# Reading a nanobody's interface with a cation transporter

The starting design was a 119-residue nanobody modelled against a Peptostreptococcaceae cation transporter, or possibly one domain of it. All structures and binding effects described here came from computation, not experiment.

Target sequence: MGACSISKKEIILGGLNCAHCAEVINEKVSKLEEIEYCNLNFINKKLTLEIACDSNIDEDLVIKKVIKMINDIEPGLDIKVLRDEKIKNKEVEITLGGLNCAHC

Starting nanobody: QVQLAETGGGLVQPGGARTLSCAASESISKFFYMGWYRQAPGKPRELVAEIDEDGHTDYGDSLKGRFTISRDNAANTVNLQMNNLAPEDTALYYCNAIEYPDYIVKNYWGQGTQVTVSS

Structure prediction before any mutation:
Amino acid sequence: MGACSISKKEIILGGLNCAHCAEVINEKVSKLEEIEYCNLNFINKKLTLEIACDSNIDEDLVIKKVIKMINDIEPGLDIKVLRDEKIKNKEVEITLGGLNCAHC
Amino acid sequence: QVQLAETGGGLVQPGGARTLSCAASESISKFFYMGWYRQAPGKPRELVAEIDEDGHTDYGDSLKGRFTISRDNAANTVNLQMNNLAPEDTALYYCNAIEYPDYIVKNYWGQGTQVTVSS
Repeated sequence: MGACSISKKEIILGGLNCAHCAEVINEKVSKLEEIEYCNLNFINKKLTLEIACDSNIDEDLVIKKVIKMINDIEPGLDIKVLRDEKIKNKEVEITLGGLNCAHC
Repeated sequence: QVQLAETGGGLVQPGGARTLSCAASESISKFFYMGWYRQAPGKPRELVAEIDEDGHTDYGDSLKGRFTISRDNAANTVNLQMNNLAPEDTALYYCNAIEYPDYIVKNYWGQGTQVTVSS
């Protein structure tokens, strides 16, 4: 048992070569209800995800969905999931959004 | 090392049917994802059909209804039933399987089996 924390995942899409495919991947992955943040950087081929903090969400199942979606859109990529770093410091989020977070 | 072997390809008449079979060297229960892809000359490889560990299936655009993917646990195969084949279905058909043990994505491909639909 542990405190629920924001889960940041980074996935390398080795061989990503189609800018249109990258746009489609980013768009479709971002629509998953479990995903609060999604950004695919085409230059370094890195997909950054933040998974919602919810005890009903199985992180591995979310990653499996993402892998399937990537494979559906651009098959043959060398997909590597980087080890996650747990984000437990809410002060970092508040600091980055200081003035804007006055109303959060 | 997992190996995938496709069978069932060959020459078929327009309007015909064919079943492709993908045998795995390890239990197919290890894969959270298995699928069939195809590649015609000069075209990118595209999804034909997929099946996940829960048995949910999905199909490439315009293929649902003609093509059916299924898992046969007794034979340890994933099969693709193709009906009403047309010349545009001519392609090299590849079996694909993915497992995800402990943050490691292992993506396996067979060598492919040719399906040729000719007049």

Residues are numbered sequentially along each chain, not by an antibody scheme.

The nanobody lay along a target helix and the neighbouring loop and strand. Its F32, Y33, I98, Y100 and V105 covered the helix from I63 to N71, while its E53 formed a salt bridge with the target's K64. The binder's Y37 and N96 hydrogen-bonded to the target's N71, and framework residues Y37, R45 and W109 surrounded the target's P75. Farther along, binder Y103 rested against target R83.

## The CDRs along the helix

The E99→R mutant was predicted to bind far less avidly than the starting design. Binder E99, in CDR3, had no lasting contact with the target, yet reversing its charge left no reliable binding pose. The contacts did not explain this.

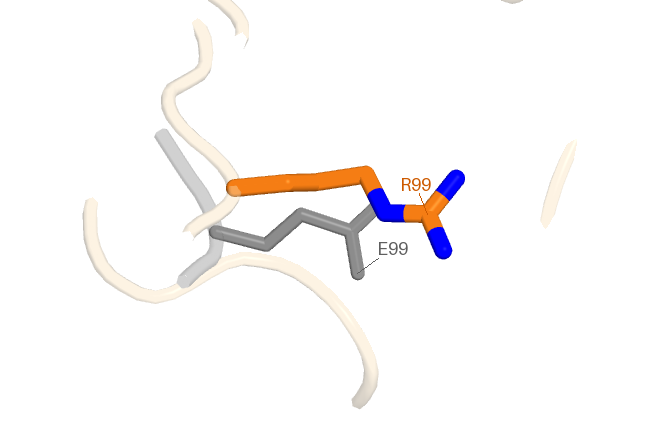
E99→R, with no target residue near enough to draw; close-ups show old side chains in gray, new ones in orange and target residues in blue. Each close-up shows one of several predicted models, with close polar atoms joined by dashes; some don't hold up in repeat predictions, and the text doesn't count them.

Set against the starting design, the E50→P mutant was computed to be an inferior binder. This CDR2 glutamate sat near the target's like-charged D72, which proline only grazed. Removing a possible repulsion was not enough, perhaps because proline supplied neither glutamate's polar reach nor its backbone amide hydrogen.

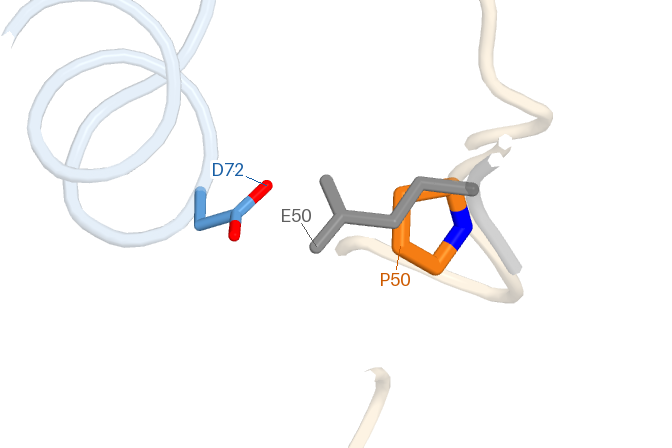
E50→P beside the target's D72.

With Y33→L, D54→Y and I98→L, the binder was expected to bind more avidly, and this became the best design so far. In CDR1, L33 stayed against the target's K68 but lost tyrosine's hydrogen bond to D72. In CDR2, Y54 brushed target L61, where aspartate had made no regular contact. In CDR3, L98 kept target N71 but eased away from I67.

Elsewhere, binder D58 gained a salt bridge to K68, despite also nearing D72, and binder E50 now paired with that lysine too. This charge pairing may have helped, but no single substitution could be credited.

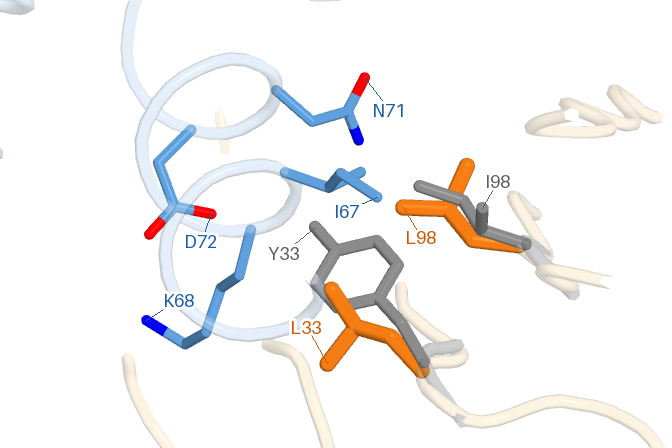
Y33→L and I98→L with the target's I67, K68, N71 and D72.

## CDR3 between helix and strand

For the K30→S, D58→E and Y100→L mutant, predicted binding was greatly diminished relative to the best design so far. Binder position 30 remained out of contact, and E58 preserved the salt bridge to target K68. Y100 had spanned the target's I63, K64, I67 and V81, whereas leucine reached only K64 and I67. Binder V105 gained a backbone hydrogen bond with target I79, but binder N107 lost its hydrogen bond to N71. Reduced coverage at position 100 was a plausible cause, though not an isolated one.

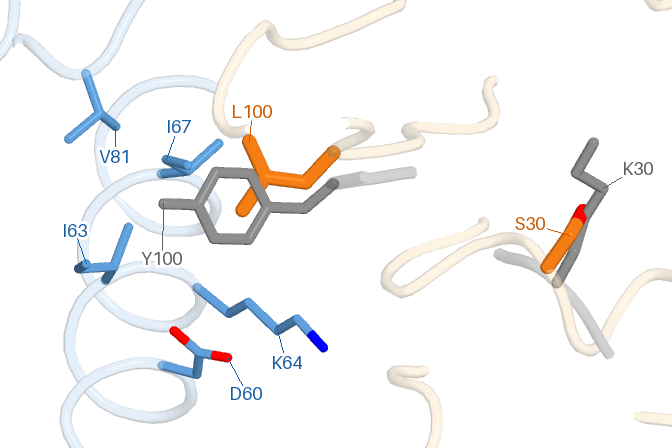
Y100→L and K30→S, with the target's D60, I63, K64, I67 and V81.

Combining E50→N, Y100→N and N107→Y made the modelled hold far looser than that of the best design so far. No trustworthy pose emerged. The substitutions removed a charge partner for target K68, the ring covering the hydrophobic patch around I67, and an amide that bonded to N71. Any of these losses could have mattered.

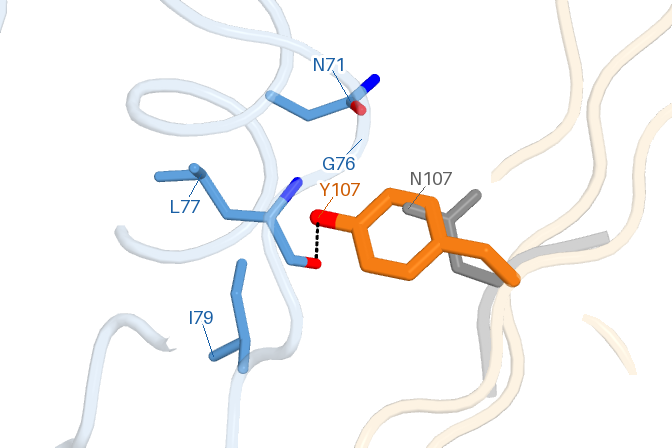
N107→Y with the target's N71, G76, L77 and I79.

The Y54→K, Y100→I and V105→A mutant was likewise predicted to bind far less avidly, and could not be placed with confidence. Binder Y54 had only skimmed target L61, but Y100 and V105 together covered I67 and the strand residues I79 and V81. Shrinking both probably left that greasy surface poorly filled, although the lysine's contribution could not be separated.

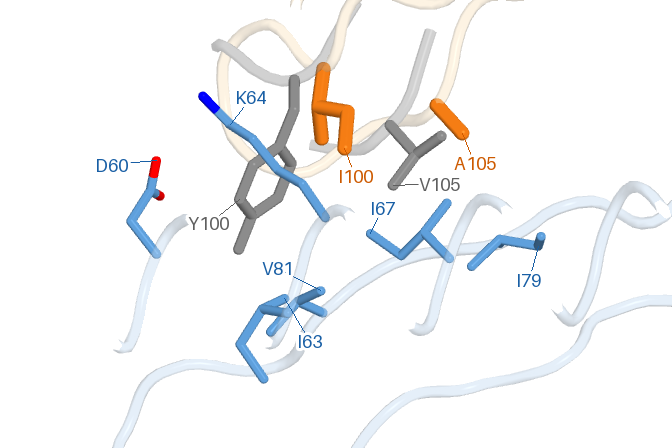
Y100→I and V105→A with the target's D60, I63, K64, I67, I79 and V81.

Compared with the best design so far, the V105→I mutant had inferior computed binding. Isoleucine retained the target's I67 and I79 and also reached V81. However, binder Y100 lost contact with I67, and N107 lost its hydrogen bond to target N71. The space seemed fitted to valine, so that an added methyl group displaced useful neighbours.

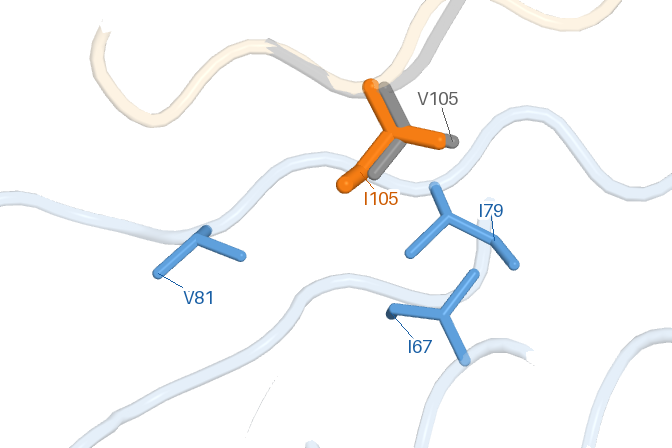
V105→I with the target's I67, I79 and V81.

## CDR1 and the flanks of CDR3

With F32→D, the binder was expected to bind far less avidly than the best design so far. The CDR1 phenylalanine had lain against the target's K64 and I67, and aspartate yielded no dependable pose. A nearby lysine might seem to invite an acid, but much of its side chain is hydrocarbon, and beside an isoleucine it probably suited a well-fitted ring better.

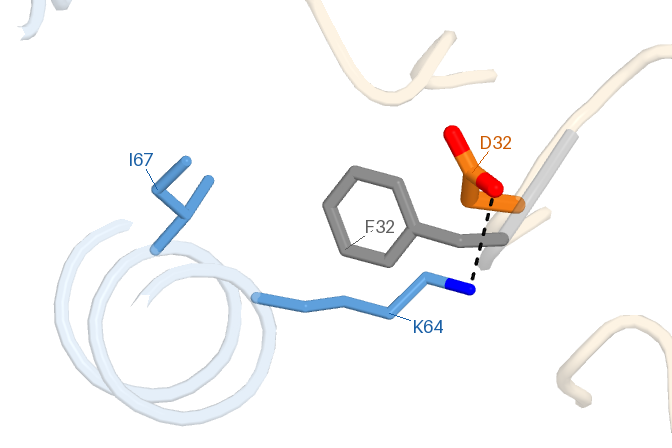
F32→D with the target's K64 and I67.

In the K106→N mutant, predicted binding was enhanced, making it the best design so far. Neither residue at this CDR3 position touched the target consistently, but binder Y103 gained a hydrogen bond to target K9. Removing the positive charge may have let the loop settle differently near that lysine.

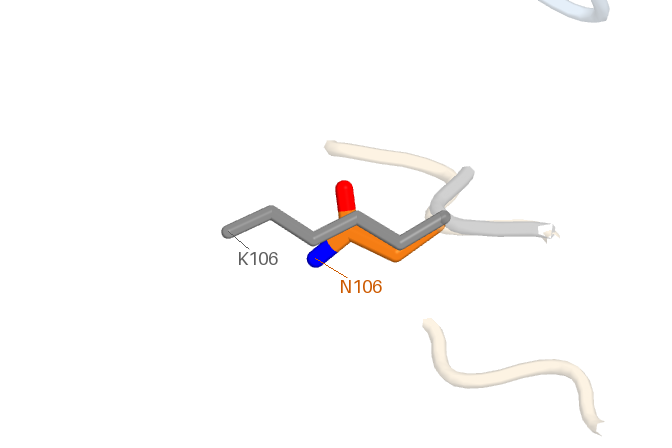
K106→N, with no target residue near enough to draw.

The substitutions L33→N, Y100→L and Y103→K greatly loosened the modelled hold relative to the new best design, leaving no credible pose. Binder L33 had rested against target K68, Y100 had stretched from D60 to V81, and Y103 had engaged K9, V81 and R83. Hydrophobic coverage probably shrank, and the new lysine may have been repelled by K9 and R83, but these effects could not be disentangled.

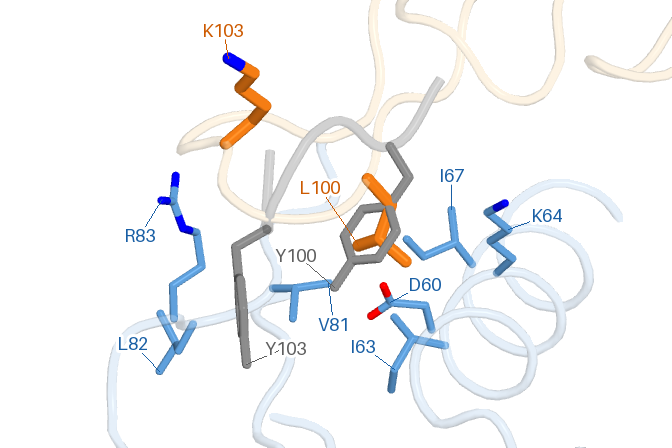
Y100→L and Y103→K with the target's D60, I63, K64, I67, V81, L82 and R83.

## The helix face from K64 to D72

The E50→Y mutant was predicted to bind far less avidly than the best design so far. Tyrosine still touched the target's K68 but could not form glutamate's salt bridge, and the binder shifted. Its D58 lost K68, its L98 lost N71, and its Y37 lost the hydrogen bond to N71's backbone. Glutamate's shape and charge apparently mattered more than its proximity to target D72.

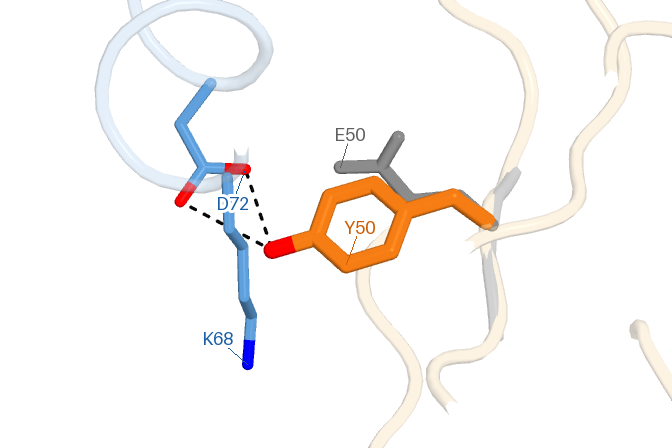
E50→Y with the target's K68 and D72, the old binder laid onto the new pose.

Set against the best design so far, the Y100→V mutant was computed to be far inferior. Valine touched only target I67, abandoning D60, I63, K64 and V81. Binder Y103 took up contacts with D60 and I63, giving up its hydrogen bond to K9. This single substitution suggested that position 100 needed a large ring to span helix and strand, consistent with every earlier mutant that shrank it.

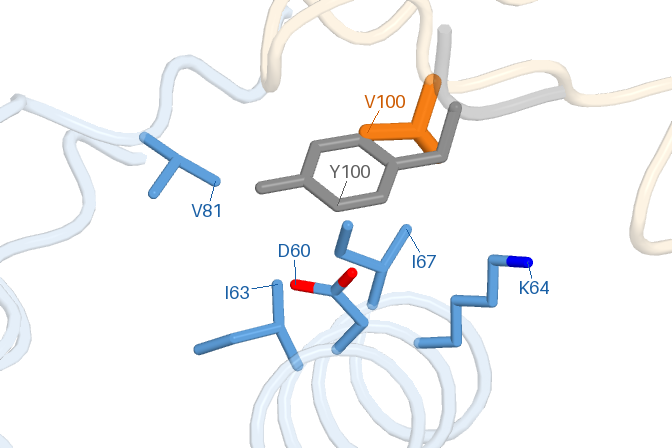
Y100→V with the target's D60, I63, K64, I67 and V81.

With F32→W, the binder was also expected to bind far less avidly. Tryptophan kept the target's K64 and I67 and added K68, while binder Y103 lost its hydrogen bond to K9. The contacts hardly explained so large a drop. Together with the aspartate result, it suggested that position 32 required phenylalanine's particular size as well as its hydrophobicity.

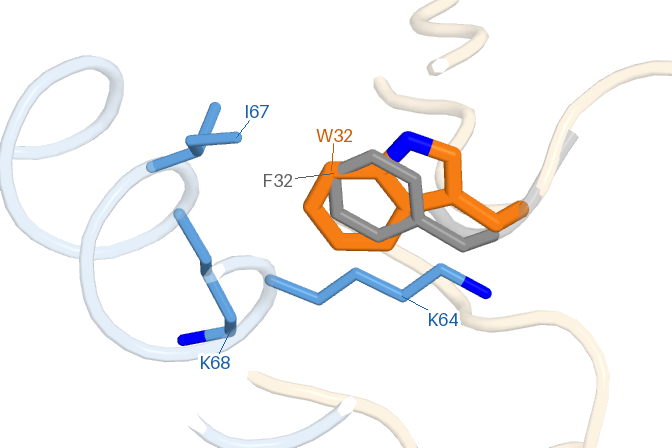
F32→W with the target's K64, I67 and K68.

## The CDR3 tip and CDR2 rim

In the Y103→D mutant, predicted binding was roughly preserved, and the best design so far was retained. Aspartate surrendered the target's K9 and V81 and approached the like-charged D60. It formed a salt bridge with target R83, but binder D102 lost its own bridge to that arginine. Gains and losses appeared to cancel.

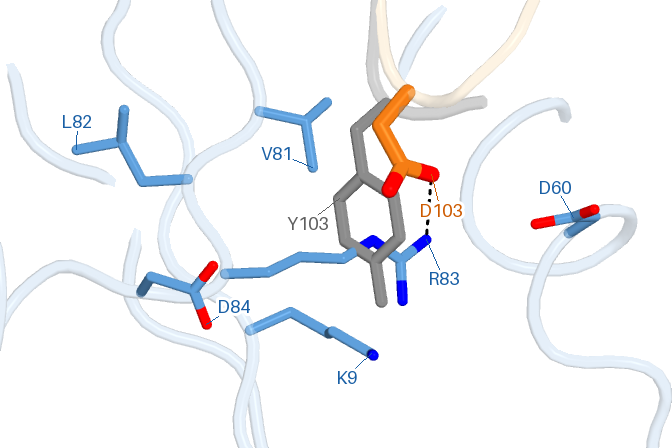
Y103→D with the target's K9, D60, V81, L82, R83 and D84.

The P101→Y substitution tightened the modelled hold, and this mutant became the best design so far. Neither proline nor tyrosine made persistent contact with the target, but neighbouring binder D102 gained a backbone hydrogen bond to target R83. Releasing proline's backbone constraint may have allowed the CDR3 tip to fit more closely.

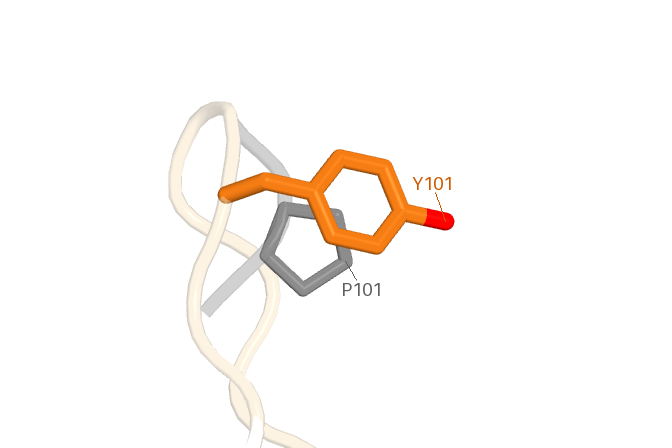
P101→Y, with no target residue near enough to draw.

The Y54→W mutant was predicted to bind about as well as the best design so far, and was not carried forward. Tyrosine had only grazed the target's L61, and tryptophan made no stable contact, suggesting that this CDR2 position contributed little directly.

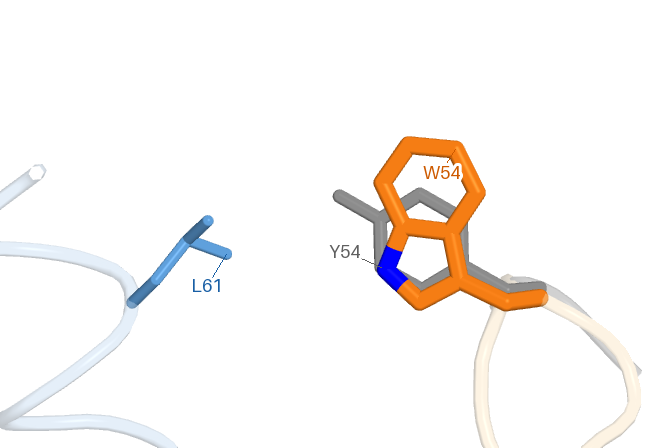
Y54→W beside the target's L61.

## The whole interface

The best design overall carried Y33→L, D54→Y, I98→L, P101→Y and K106→N. It had a confidently modelled interface and was predicted to bind far better than the starting design.

Final nanobody: QVQLAETGGGLVQPGGARTLSCAASESISKFFLMGWYRQAPGKPRELVAEIDEYGHTDYGDSLKGRFTISRDNAANTVNLQMNNLAPEDTALYYCNALEYYDYIVNNYWGQGTQVTVSS

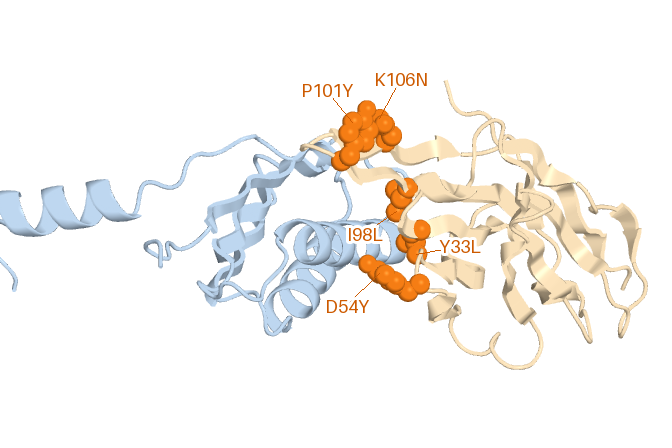
The final complex, with the target in pale blue, the binder in pale orange and side chains that differ from the start as orange spheres.

The predictions favored closely fitted hydrophobic coverage of the target's I67 and its surroundings: tyrosine at binder position 100, phenylalanine at 32 and valine at 105. They favored acidic partners for the helix lysines, with binder E50 and D58 facing K68 and E53 facing K64, though E53 was never varied. Binder Y37, N96 and N107 supplied hydrogen bonds to target N71, while Y37, R45 and W109 enclosed P75.

Near the target's K9 and R83, the predictions favored asparagine at binder position 106 and tyrosine at 101, both apparently acting through neighbours, and accepted tyrosine or aspartate at 103. They disfavored shrinking Y100, enlarging F32 or V105, putting an acid at 32, replacing E50 and reversing the charge at 99. An added contact tended to be a poor trade when it disturbed those already in place.